# Varying a minibinder against cytidine deaminase

The surface of cytidine deaminase considered here was a largely polar patch of neighbouring loops, with adjoining stretches of strand and helix. The binder was a helical miniprotein of 81 residues. Every structure and binding outcome below came from computation, not from measurement.

Target sequence: MNSHTYEFSYEVADDISQLNADDVALLNQARSVTAQAYAPYSNFRVGAAARLSNGAIITGTNQENASYPVAICAERVLLGNAATQYPGVAIDTLAISYASDHQSSDHPISPCGMCRQALLEYENRTHQPIRLLLSGQSGKIYIIHTTSSLLPLAFTGEEL

Starting binder sequence: YGIIASLLAVLDSVVKVLRKKAKDLPPEELKQMEANLKVAGDTIRKQIEKVDPGNPEQIAKALTQIIAFSSTLARFIKRRA

In silico complex, binder last:
């Protein structure tokens, strides 16, 4: 019986002032678009902004539904927009932010499991790692160098 | 020699420079980068072909897009080098 270890590195910025100008602009867009989310049931608004490899910016916001399984997370809304408007174009960097009515929006959140799977699929089909910037409206920022780090031993199209 | 042709020439020059910067990537990453460069560049080429040469705002947007494309991929290559 052999033990195997999985590990990955990520960076933590104390605040947005430690990011480069392009990452600052992208995170500010993610923070701003949270206002456009449809979240009447949770009041937890998520905004996502991506810079594609062709330089284009695409956004997404969460879209809640009274029937929870119908809801679509901001990341998956964004991925649908990107794939439709710029088929085959990779995502260079994706920023995710949120604004909550019920708690401080001052720490990073991570993609949910479904969104990690969706991001990994997009990363694979476009052959480029997706960098993540994870943050609230203020506070620390997690910089994840590739989304595949967040889903070890993932189910991929290679299993089919 | 119109504005559209000039924009396409700038894009082609950017693509050429990015290929040169990518030459030292590992072989597998170079193959992937070449494919991504082609796909991403083709989207901008289609946008340039739709530019109204009499509209300064559309010309400026096209130049901005070429610059953003160049800087985005140059940073990606640098991170992977």
């Amino acid at each position: 019986m052999n033990s195997h270890t999985y590990e990955f590195s990520y960076e933590v910025a104390d605040d947005i002032s430690q990011l480069n100008a392009d990452d600052v602009a992208l995170l500010n867009q993610a923070r701003s678009v949270t206002a456009q989310a449809y979240a009447p049931y949770s009041n937890f608004r998520v905004g996502a902004a991506a810079r594609l490899s062709n330089g284009a910016i695409i956004t997404g916001t969460n879209q809640e539904n009274a029937s929870y399984p119908v809801a679509i997370c901001a990341e998956r809304v964004l991925l649908g927009n990107a794939a439709t408007q710029y088929p085959g174009v990779a995502i260079d960097t994706l920023a995710i932010s949120y604004a909550s009515d019920h708690q401080s929006s001052d720490h990073p959140i991570s993609p949910c499991g479904m969104c990690r799977q969706a991001l990994l699929e997009y990363e694979n089909r476009t052959h480029q790692p997706i960098r993540l910037l994870l943050s609230g409206q203020s506070g620390k920022i997690y910089i994840i160098h590739t989304t595949s780090s967040l889903l070890p031993l993932a189910f991929t199209g290679e299993e089919l | 020699y119109g504005i559209i042709a000039s924009l396409l020439a700038v894009l082609d020059s950017v693509v050429k420079v990015l290929r040169k910067k990518a030459k030292d990537l590992p072989p597998e990453e170079l193959k992937q980068m070449e494919a991504n460069l082609k796909v991403a560049g083709d989207t901008i080429r289609k946008q340039i072909e739709k530019v109204d040469p009499g509209n300064p705002e559309q010309i400026a947007k096209a130049l901005t897009q070429i610059i953003a494309f160049s800087s985005t991929l140059a940073r990606f290559i640098k991170r992977r080098a």

Each variant was made by editing the best design so far and was compared with it. At first this was the starting design, which could not be placed reliably on the target.

Variant 1. Val39, in the binder's second helix, was changed to Phe; its original contacts were unknown. Predicted binding after the edit was weaker. Neither design had a dependable pose, so contacts could not explain the result.

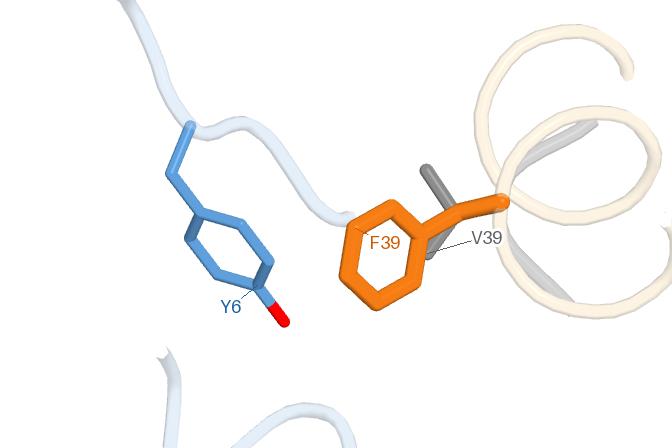
Val39 to Phe near target Tyr6, with the old binder laid onto the new pose, the old side chain gray, the new one orange and target residues blue. Each close-up shows one of several predicted models, with close polar atoms joined by dashes; some don't hold up in repeat predictions, and the text doesn't count them.

Variant 2. Asn36 to Leu in the second helix was combined with Gln65 to Tyr and Arg75 to Ala in the third, replacing polar residues that had no assignable partners. Together the edits weakened modelled binding. The placement stayed uncertain, and no single edit could be blamed.

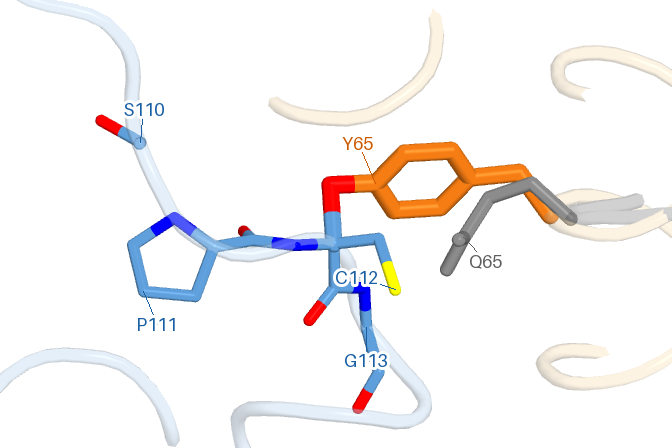
Gln65 to Tyr near target Ser110, Pro111, Cys112 and Gly113, with the old binder laid onto the new pose.

Variant 3. Ala68 to Gly removed a methyl group of unknown contacts from the third helix. Relative to the best design so far, computed affinity was lowered. Glycine's flexibility may have destabilized the helix, but there was no reliable interface to inspect.

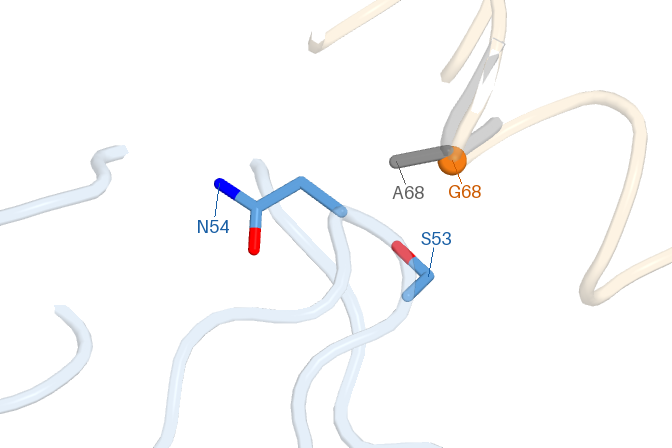
Ala68 to Gly near target Ser53 and Asn54, with the old binder laid onto the new pose.

Variant 4. Ile44 to Leu in the second helix came with Leu73 to His and Arg79 to Gly in the third, again without known contacts. The model suggested that these edits hindered recognition of the target. No trustworthy pose emerged to show why.

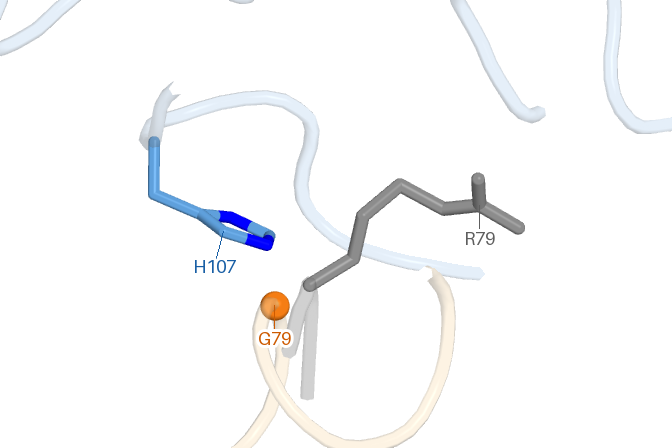
Arg79 to Gly near target His107, with the old binder laid onto the new pose.

Variant 5. Phe69 to Asn exchanged a third-helix ring, whose partners were undetermined, for a small amide. The variant was expected to bind more weakly than the starting design. As in the preceding comparisons, neither binder was placed securely, leaving the cause open.

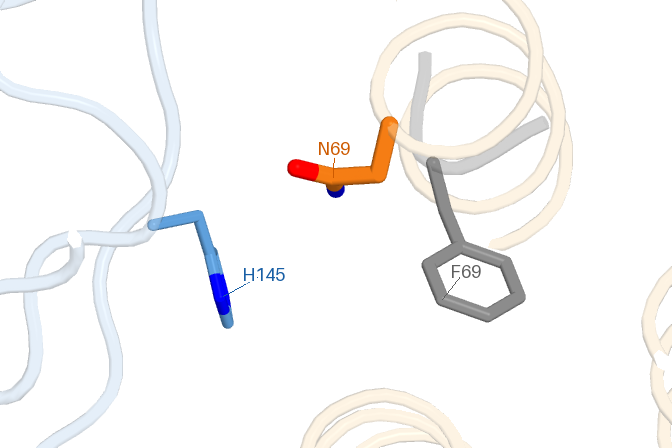
Phe69 to Asn near target His145, with the old binder laid onto the new pose.

Variant 6. Thr43 to Ser trimmed a second-helix residue with no established contacts. With this edit, the binder was predicted to bind far better. It now took a defined pose, in which Ser43 hydrogen-bonded to Asn54 in a target loop. Both serine and threonine carry a hydroxyl, so threonine's extra methyl had probably obstructed a close approach. The edit was carried forward.

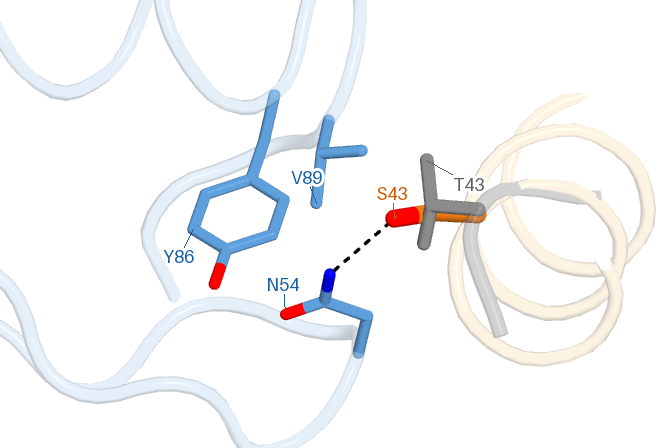
Thr43 to Ser with target Asn54, Tyr86 and Val89.

Variant 7. Arg79 to Tyr replaced a third-helix residue that formed a salt bridge with target Asp92 and lay against target Arg131, despite their like charges. Predicted binding afterwards was far weaker. The pose became uncertain, suggesting that the salt bridge, which neutral tyrosine cannot make, had outweighed the repulsion.

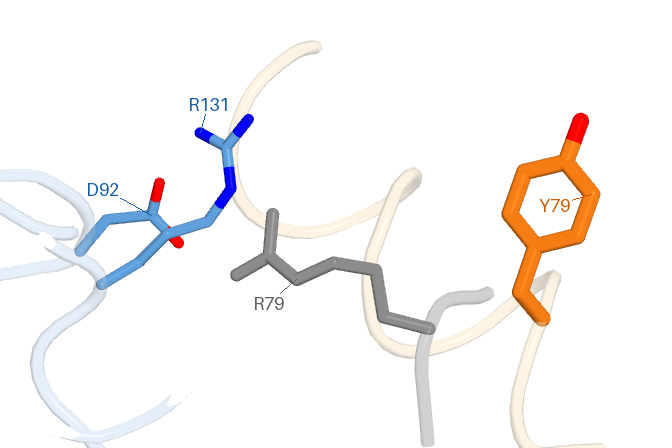
Arg79 to Tyr with target Asp92 and Arg131, the variant laid onto the earlier pose.

Variant 8. Ala40 to Lys and Ser43 to Thr in the second helix accompanied Leu73 to Val in the third. Ala40 had nestled against target Ser53 and Asn54, Ser43 had bonded to that asparagine, and Leu73 had touched that serine. The edits greatly weakened modelled binding, and no reliable pose remained. Restoring threonine might have been enough, although the long lysine could also have crowded the loop.

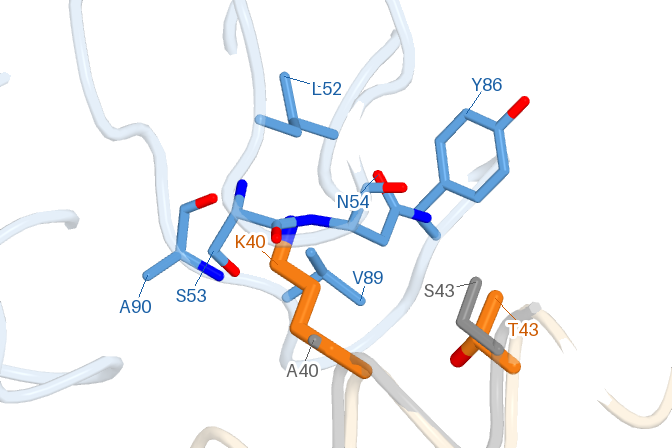
Ser43 to Thr and Ala40 to Lys with target residues including Ser53, Asn54 and Tyr86, the variant laid onto the earlier pose.

Variant 9. Gln65 to Ala removed a third-helix amide that hydrogen-bonded to the backbone of target Asn54. Relative to the best design so far, computed affinity was sharply lowered. Alanine only grazed that residue, while binder Thr72 gained contact with target Ser53. This extra packing apparently could not replace a side chain able to reach and bond to the loop.

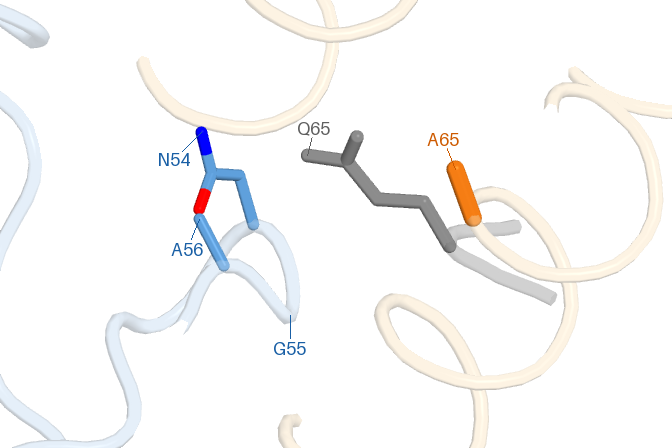
Gln65 to Ala with target Asn54, Gly55 and Ala56.

Variant 10. Ala40 to Leu, Gln65 to Met and Phe69 to Tyr altered residues surrounding target Asn54. The alanine and phenylalanine had rested against it, and the glutamine had bonded to its backbone. The model suggested that the combination severely hindered recognition, and the binder lost its defined placement. Added bulk and methionine's lack of an amide were both plausible causes, but they could not be separated.

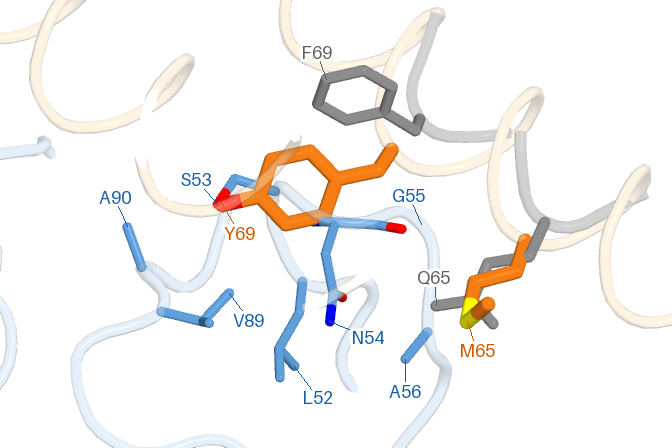
Gln65 to Met and Phe69 to Tyr with target residues including Ser53, Asn54 and Gly55, the variant laid onto the earlier pose.

Variant 11. Arg75 to Tyr replaced a third-helix residue that made a salt bridge with Asp22, in a target helix, and sat near the positive target Arg51. The variant was expected to bind far more weakly than the best design so far. It had no dependable pose. As at binder position 79, pairing with an aspartate seemed worth the cost of a nearby like charge.

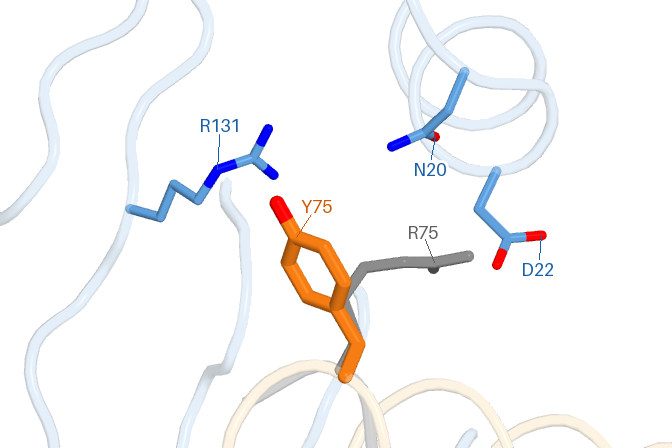
Arg75 to Tyr with target Asn20, Asp22 and Arg131, the variant laid onto the earlier pose.

Variant 12. Leu73 to Tyr enlarged the third-helix side chain resting on target Ser53. With this edit, the binder was predicted to bind far worse. No new contacts could be assigned, but the rigid ring was probably too large for the space beside the loop.

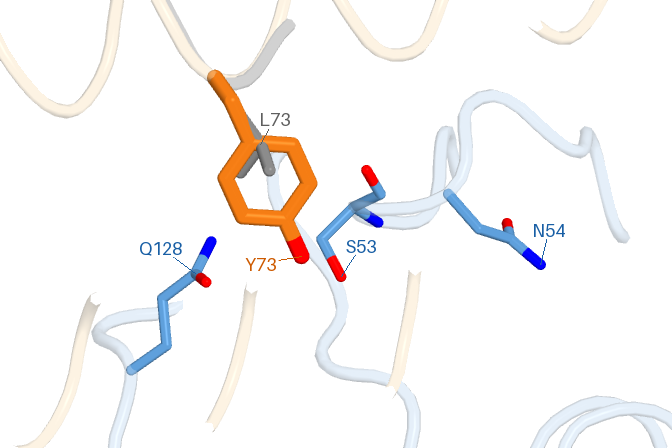
Leu73 to Tyr with target Ser53, Asn54 and Gln128, the variant laid onto the earlier pose.

Variant 13. Ile44 to Leu and Gln47 to Asp in the second helix were joined by Ala74 to Gly in the third. Ile44 had leaned on target Asn54, Gln47 had brushed target Asn54 and Tyr86, and Ala74 had made no lasting contact. Predicted binding after these edits was stronger. Asp47 lay against target Tyr86 and hydrogen-bonded to it, and binder Gln65 gained contact with target Ala56. Leu44 scarcely reached target Asn54, and Gly74 still lacked a steady partner. A carboxylate is a good acceptor for a tyrosine hydroxyl, which offered one explanation, although no variant isolated it. All three edits were carried forward.

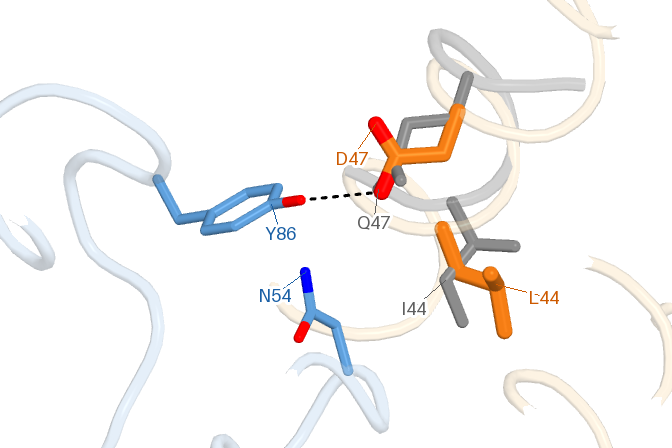
Gln47 to Asp and Ile44 to Leu with target Asn54 and Tyr86.

Variant 14. Ala40 to Ser added a hydroxyl to the small side chain lying against target Ser53 and Asn54. The edit weakened modelled binding. Serine kept those contacts, but binder Asn36 lost its hydrogen bond to the backbone of target His127. Even this small addition may have nudged the second helix out of position.

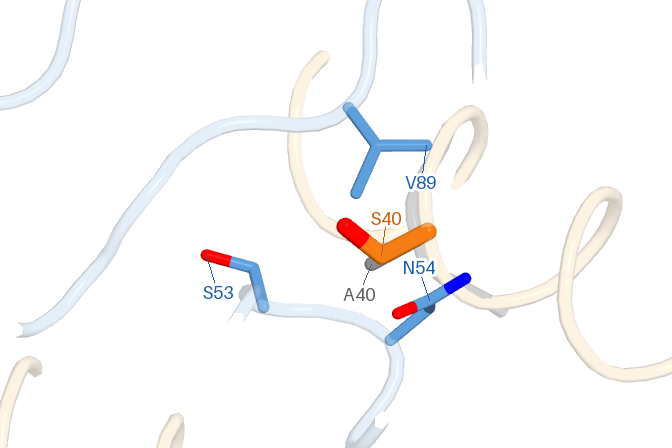
Ala40 to Ser with target Ser53, Asn54 and Val89.

Variant 15. Ala40 to Thr put a branched side chain at the same contact with target Ser53 and Asn54. Relative to the best design so far, computed affinity was greatly lowered, and the pose was no longer reliable. Threonine's larger penalty than serine's pointed to limited room, consistent with the combinations that had placed lysine or leucine here.

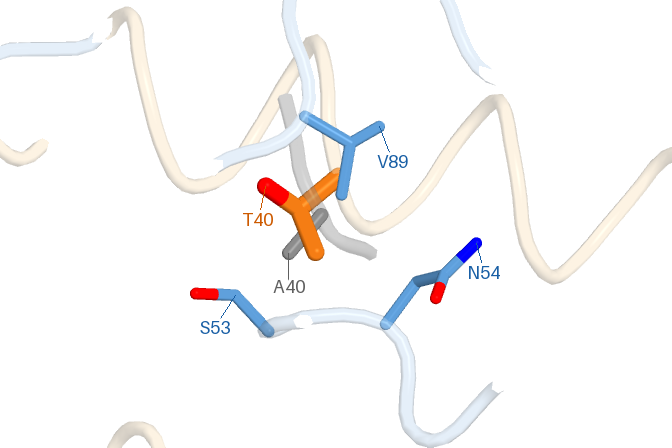
Ala40 to Thr with target Ser53, Asn54 and Val89, the variant laid onto the earlier pose.

Variant 16. Leu73 to Tyr was made again, now in the design from variant 13, where the leucine still touched target Ser53. The model suggested that it strongly hindered recognition, and the binder could not be placed securely. The same result in both backgrounds supported the idea that the ring fitted poorly.

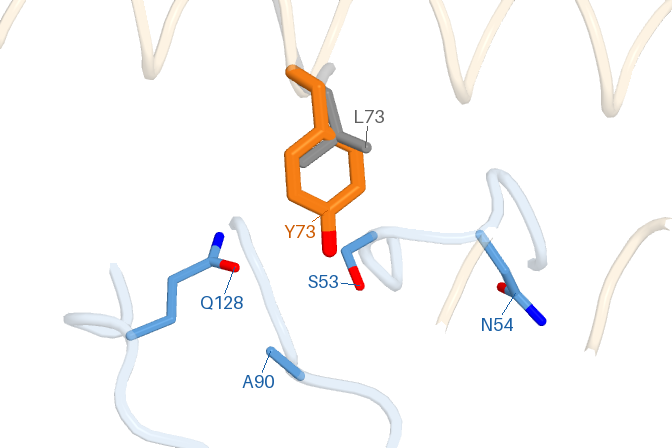
Leu73 to Tyr with target Ser53, Asn54, Ala90 and Gln128, the variant laid onto the earlier pose.

Variant 17. Phe76 to Gln replaced a third-helix ring that rested on target Gln128 and Pro129. The variant was expected to bind more tightly than the best design so far. Gln76 hydrogen-bonded to target Ser53 and Asp92 and lay against target Asp92 and Gln128. Binder Asn36 gained a hydrogen bond to the backbone of target Thr126, and binder Arg80 bonded to target Gln128 and the backbone of target His127. An amide, which both donates and accepts hydrogen bonds, probably suited these polar surroundings better than a nonpolar ring. The edit was kept.

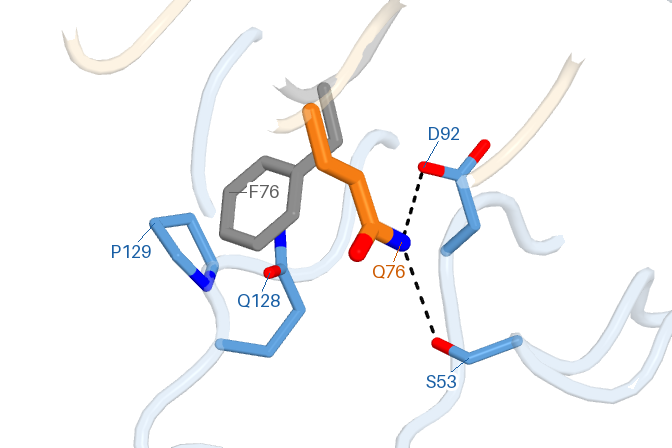
Phe76 to Gln with target Ser53, Asp92, Gln128 and Pro129.

The best design overall was variant 17, carrying Thr43 to Ser, Ile44 to Leu, Gln47 to Asp, Ala74 to Gly and Phe76 to Gln. Its interface was modelled with confidence, and its predicted binding was far better than that of the starting design.

Final binder sequence: YGIIASLLAVLDSVVKVLRKKAKDLPPEELKQMEANLKVAGDSLRKDIEKVDPGNPEQIAKALTQIIAFSSTLGRQIKRRA

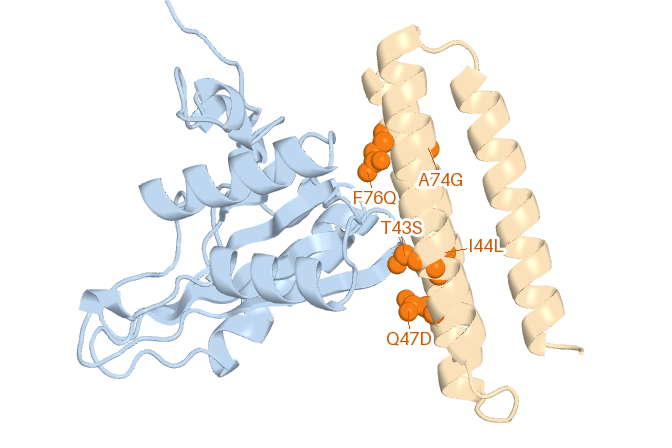
The whole final complex, with the target pale blue, the binder pale orange and side chains that differ from the start as orange spheres.

The predictions favored a binder whose second and third helices fitted closely around the target's Ser53 and Asn54 loop. That meant small binder residues at positions 40 and 43, alanine and serine respectively, with Leu73 for packing and Gln65 to reach the loop's backbone. Binder Val39, Ala68, Phe69 and Thr72 supplied further packing, though their requirements were less clear.

Around this centre, the predictions favored polar partners on the binder: Arg75 and Arg79 for target Asp22 and Asp92, Gln76 for target Ser53 and Asp92, and, more tentatively, Asp47 for target Tyr86. They argued against enlarging binder position 40, using threonine at 43, shortening 65 to alanine, or placing tyrosine at 73, 75 or 79.